Biochemist: The target is an EthD domain-containing protein: MVKFTILLRKRADLSHDEFVTYHKTKHAPLFISLPEVQQHVRRYVQCHSLPIALPGMPPQAYDGITELWFDNEAAMGQVFMSERYLALVRPDEAKFLDMGGCGFLVCSENPVL

The starting nanobody, numbered sequentially, is: EVQLVESGGGLVQAGGSLRLSCAASGFTFEILYTDWYRQAPGKQRVVVASINDDGSTYYSNSVKGRFTISRDNAKNTVYLQMNSLKPEDTAVYYCAANTVDVRTLDYFKYWGQGTQVTVSS

Predicted structure:
Amino acid sequence: MVKFTILLRKRADLSHDEFVTYHKTKHAPLFISLPEVQQHVRRYVQCHSLPIALPGMPPQAYDGITELWFDNEAAMGQVFMSERYLALVRPDEAKFLDMGGCGFLVCSENPVL
Amino acid sequence: EVQLVESGGGLVQAGGSLRLSCAASGFTFEILYTDWYRQAPGKQRVVVASINDDGSTYYSNSVKGRFTISRDNAKNTVYLQMNSLKPEDTAVYYCAANTVDVRTLDYFKYWGQGTQVTVSS
């Protein structure tokens, strides 16, 4: 099991609500509609920042997180290297993301609780 | 009632052209992208082209440079312009609409009835 995590920064010209709405109602449905995604993605979670300021903490650096679980690296490649993903889904990211401001990591999980 | 209606198939000589149409009606969910598939005799149905709602396109290697997918939003119609046709392009061509209910995240794929394209040598 591998987890793909994207740290999301919205386009500067979108409000937080516009970003969340697009992410939930346009981008997620497009992504999950691909046969490759239905076959290989085991779990998909979107996180969106809450307007919470904690004393002594810096401002939140990102607007959201995308989390995707795959059985292995090969399954992840079947999605992210597919021509339909690259042609249909990747261009949609520019509609709501500051592409240069996003980060990613591929990780394993260690459940502590 | 949800409907996809293909038209424009027929018999054409090798090197010729055809334009397929896929007219959509009755959809209550947003169509995220539309595919053209083809099924040659004795083969599995395979995708040849796709177009999403922002106009981004995908083509399989077997048709790149020869086929062009396009959309007319005013008519709710997706087209497949097929140029430089070869006998290997002989198939039943199907359009498919890929939709989702954004409230439930339930995915629905709708198929047309298909239109025959026959390319003679």

Structural biologist: All structures and binding outcomes here are computed predictions, not measurements.

Biochemist: What do the binder replacements E30G, D54N, Y59W and L105V do?

Structural biologist: Predicted affinity is lower, so the start remains the incumbent. Binder E30 originally forms a salt bridge with target K26, which glycine cannot do. Binder D54 lies against target K95 near the like-charged D92, while binder L105 contacts target I32 and binder Y59 grazes target E83. The variant has no reliable pose, so its contacts are unknown.

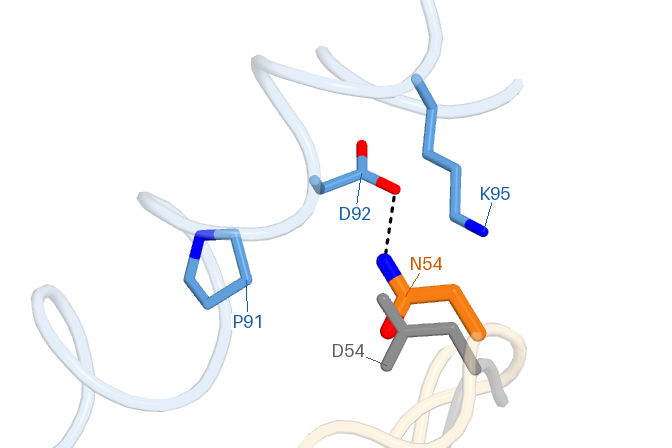
D54N near target P91, D92 and K95, with the old side chain gray, the new orange and target residues blue. In every panel, a dashed line is a polar contact in that particular model; the text counts only contacts that most of the models share.

Biochemist: And T28P, T34Q, Y58L and V100L?

Structural biologist: That is a poorer predicted binder, with an uncertain placement. Binder T28 and T34 have no stable contacts to lose, but Y58 rests on target E83, R84 and A87, and binder V100 on target P29. Leucine may cover that first patch less well than a broad ring.

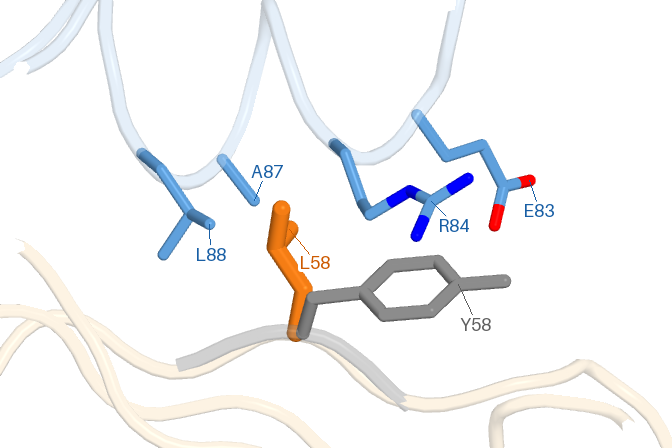
Y58L laid onto the earlier pose, beside target E83, R84, A87 and L88.

Biochemist: What about Y33R, S56T, Y58K and L105V?

Structural biologist: Predicted affinity is again lower, and no convincing pose emerges. In the incumbent, Y33 of CDR1 sits against target L30, S33, L34 and L88 and hydrogen-bonds to the S33 backbone. Charged arginine probably suits this largely nonpolar patch badly, though the other replacements may contribute.

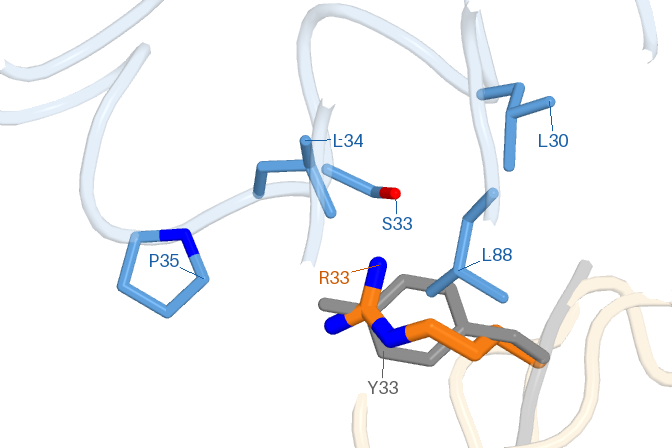
Y33R laid onto the earlier pose, among target L30, S33, L34 and L88.

Biochemist: How does N52A fare alone?

Structural biologist: It is a better predicted binder and becomes the incumbent. This CDR2 asparagine presses against target L88, whereas alanine only brushes it. Removing a polar amide from beside a leucine may be worth more than the lost contact.

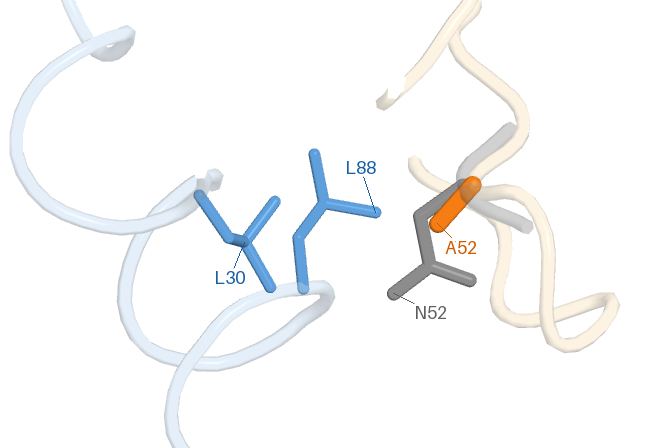
N52A beside target L30 and L88.

Biochemist: And V100P on that background?

Structural biologist: Predicted affinity is much lower. The CDR3 valine contacts target P29, and with proline the complex cannot be placed reliably. Proline restricts the backbone, perhaps unfavorably in this version of the loop.

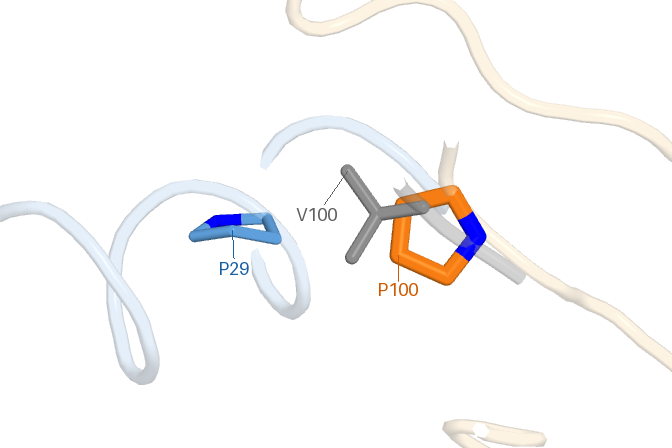
V100P beside target P29.

Biochemist: What happens with S56N, N98H, V100P and K109E?

Structural biologist: Predicted affinity is much higher, and all four carry forward. Binder residue 56 shifts from target L88 to P91, binder H98 gains contact with target S33, and binder P100 rests on target P29. Binder residue 109 still has no steady partner. Elsewhere, binder L32 reaches target K26, binder S50 meets target L88, and binder Y33 gains a hydrogen bond to target S33. No single replacement earns the credit, but proline's effect appears to depend on its companions.

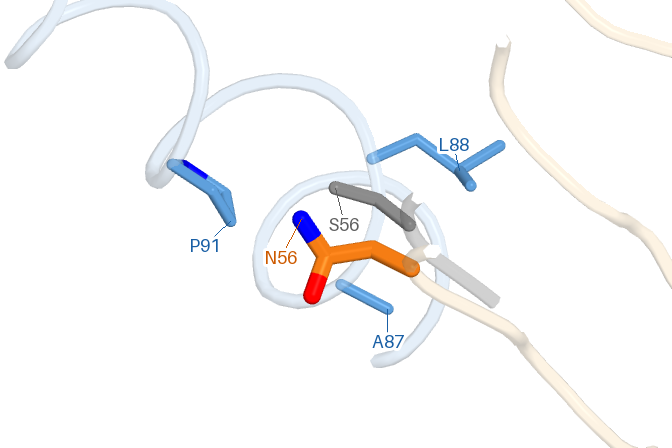
S56N near target A87, L88 and P91.

Biochemist: How about L32V, T57V, Y58G and D106I?

Structural biologist: That makes a far poorer predicted binder, without a dependable pose. Binder L32 spans target K26, P29 and L30, and binder Y58 covers target E83 and R84. Shortening both plausibly strips away packing, whereas binder T57 and D106 have only marginal contacts to lose.

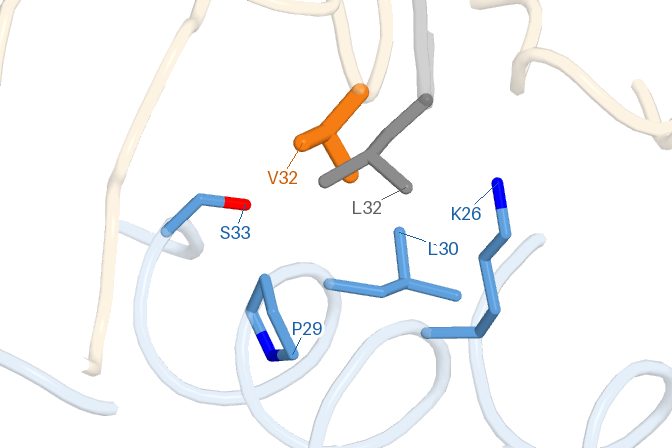
L32V beside target K26, P29, L30 and S33.

Biochemist: And D101G with L105G?

Structural biologist: Predicted affinity is higher, making this the incumbent. Binder residue 101 has no stable contact either way. Binder L105, by now against target K24, becomes a glycine that skims target I32. Binder Y107 regains target Q38, although binder Y33 loses its added hydrogen bond and binder D54 again nears target D92. These contacts don't clearly explain the gain; the glycines may let CDR3 settle more comfortably.

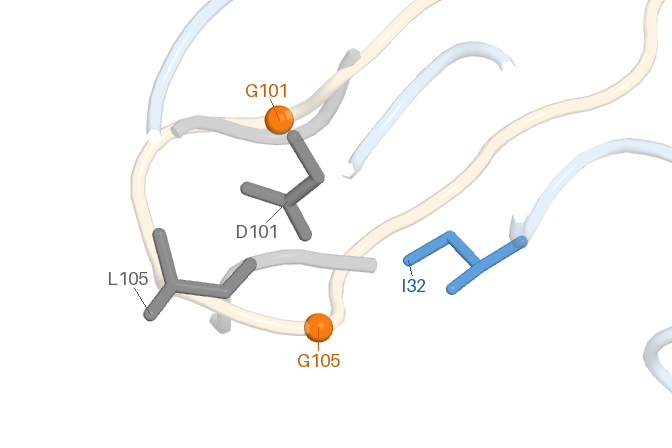
L105G and D101G with target I32, the old binder laid onto the new pose.

Biochemist: What comes of D54Y, T57G, Y58K and Y107H?

Structural biologist: Much lower predicted affinity, with no trustworthy pose. Tyrosine cannot keep binder D54's salt bridge to target K95, and lysine at binder position 58 could repel target R84. Histidine may also fill less of binder Y107's place against target I32, S33 and Q38.

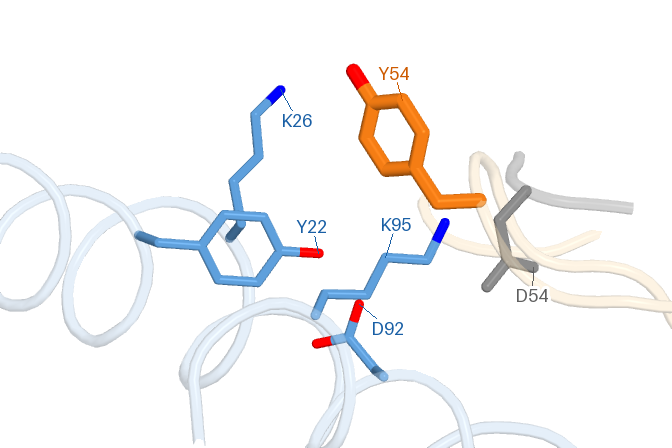
D54Y among target Y22, K26, D92 and K95.

Biochemist: And E30Y with Y33N?

Structural biologist: This is a much poorer predicted binder, and its placement is unresolved. The pair removes both the charge that pairs with target K26 and the ring lying against target S33, L34 and L88. Either loss could matter.

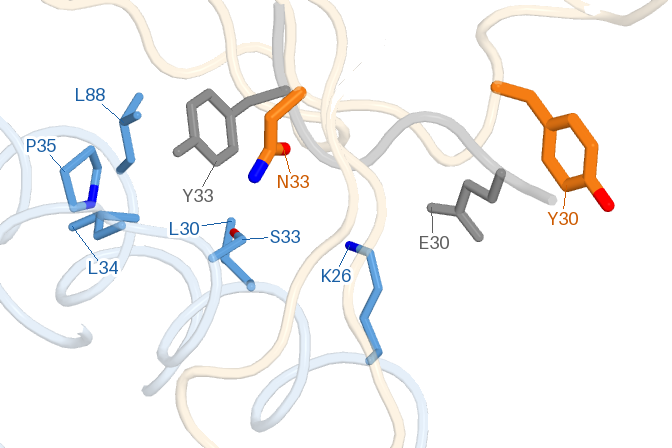
Y33N and E30Y laid onto the earlier pose, near target K26, S33, L34 and L88.

Biochemist: What if the step is A52N, N56S, H98N and G105L?

Structural biologist: Predicted affinity is far lower, with no secure pose. All four restore starting residues. Binder N56 contacts target P91 in the incumbent, while the other three touch the target only lightly. Binder P100 remains, so it may have lost the surroundings that accommodate it.

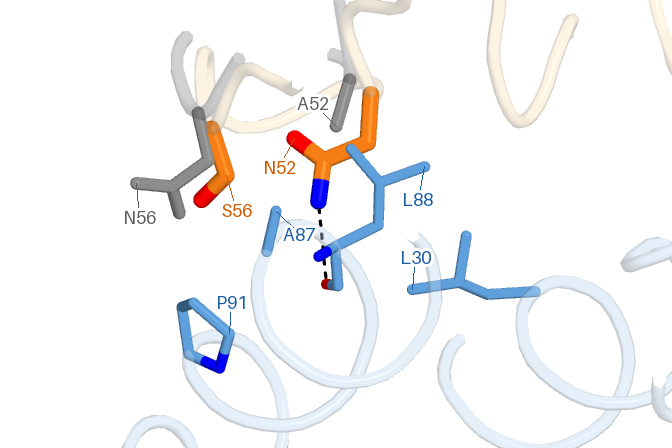
N56S and A52N near target L30, A87, L88 and P91.

Biochemist: And A52N, P100V, T104S and G105L?

Structural biologist: That too is a far poorer predicted binder. Locally it looks sound: binder N52 hydrogen-bonds to the target L88 backbone, binder V100 keeps target P29, and binder L105 meets target T25, while binder residue 104 stays unengaged. However, binder D53 loses its salt bridge to target K26, and binder D54 its packing against target K95. New contacts may come at the expense of the wider fit.

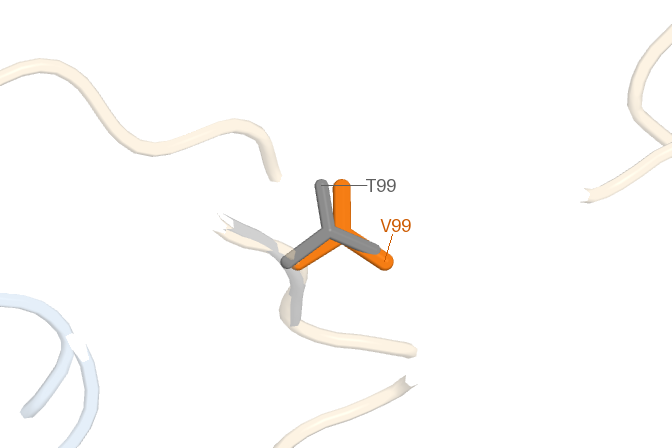
Biochemist: Let me take T99V and that combination in their proper order. First, what does T99V alone do?

Structural biologist: Predicted affinity is lower. Neither threonine nor valine at this CDR3 position holds a steady target contact, so the contacts don't explain it.

Biochemist: And after it, A52N, P100V, T104S and G105L are compared with the same incumbent?

Structural biologist: Yes, and with their far lower predicted affinity, they aren't kept either.

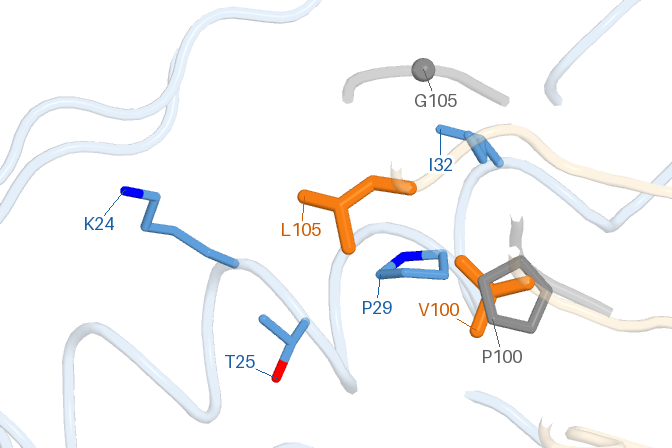
P100V and G105L near target K24, T25, P29 and I32.

Biochemist: What about Y58F, H98N, G101D and G105L?

Structural biologist: Predicted affinity is much lower, and the pose is uncertain. Phenylalanine retains the ring that meets target E83 and R84 but lacks the hydroxyl. With three CDR3 reversions alongside, that omission cannot be singled out.

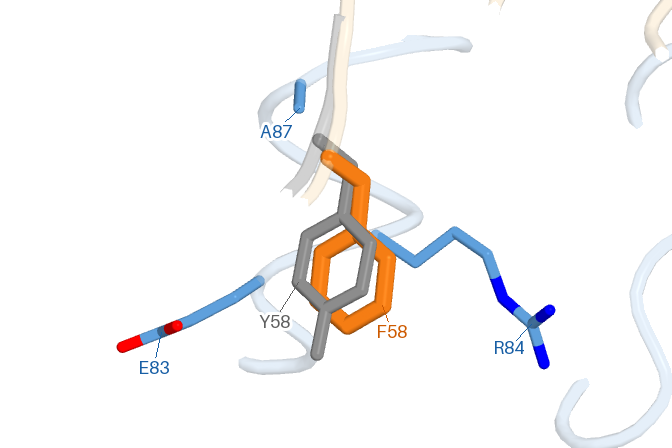
Y58F beside target E83, R84 and A87.

Biochemist: And H98S by itself?

Structural biologist: It gives a far poorer predicted binder. Both side chains merely graze target S33, yet the salt bridge between binder D53 and target K26 disappears. Histidine may therefore support the binding geometry indirectly.

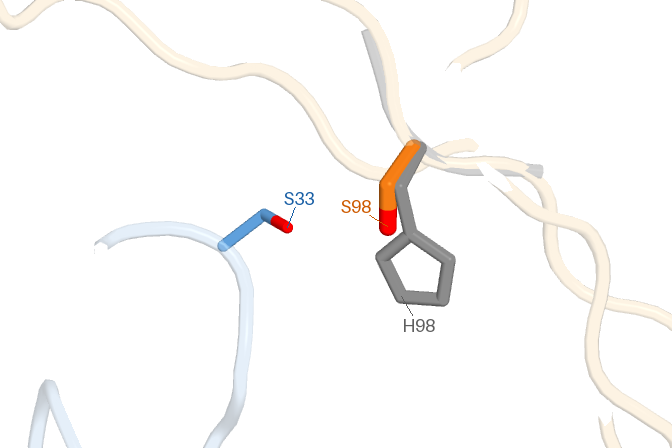
H98S beside target S33.

Biochemist: What does D106E do?

Structural biologist: Predicted affinity is essentially unchanged, and the incumbent stays. Either acid only skims target I32, so the extra length probably matters little.

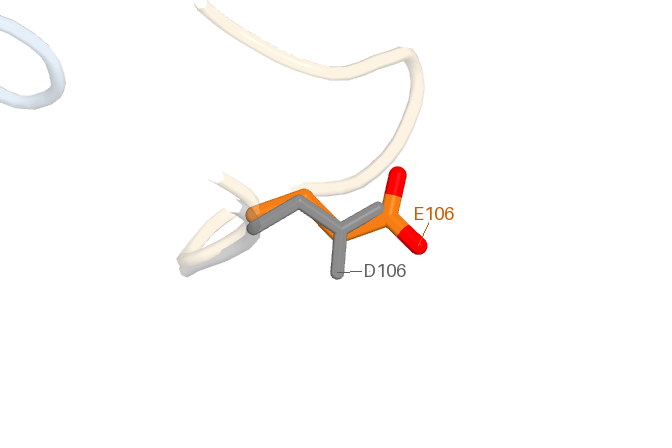
D106E, with no target residue close enough to draw.

Biochemist: Which design is best overall?

Structural biologist: The one carrying N52A, S56N, N98H, V100P, D101G, L105G and K109E, a far better predicted binder than the start, with a confidently modelled interface: EVQLVESGGGLVQAGGSLRLSCAASGFTFEILYTDWYRQAPGKQRVVVASIADDGNTYYSNSVKGRFTISRDNAKNTVYLQMNSLKPEDTAVYYCAAHTPGVRTGDYFEYWGQGTQVTVSS

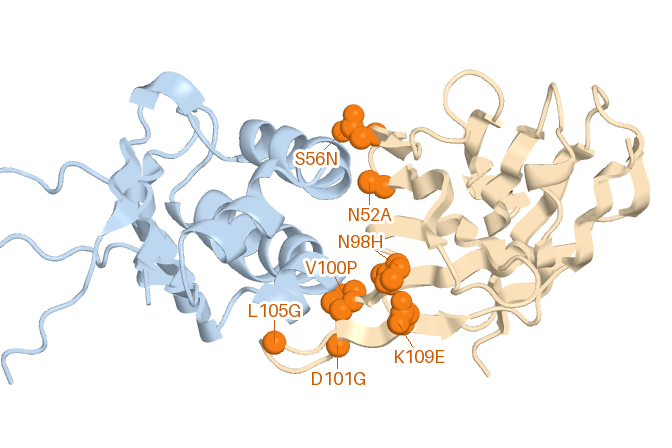
The final complex, with the target pale blue, the binder pale orange and side chains that differ from the start as orange spheres.

Biochemist: So what does this target want from a binder?

Structural biologist: The predictions favor nonpolar and aromatic side chains across its largely helical surface: binder L32 and P100 around target P29, binder Y33 against target S33, L34 and L88, binder Y58 over target E83 and R84, and binder Y107 along target I32, S33 and Q38. Acids complement its basic residues, with binder E30 and D53 pairing with target K26, binder D35 with target R84, and binder D54 with target K95.

Within the binder, they also favor a small alanine at 52 and histidine at 98, along with asparagine at 56 and glycines at 101 and 105, though those three are supported only in combinations. They argue against introducing P100 alone or putting valine at 99. Every step that replaces Y33 or Y58 has lower predicted affinity, always alongside other replacements, so keeping both tyrosines is the cautious choice.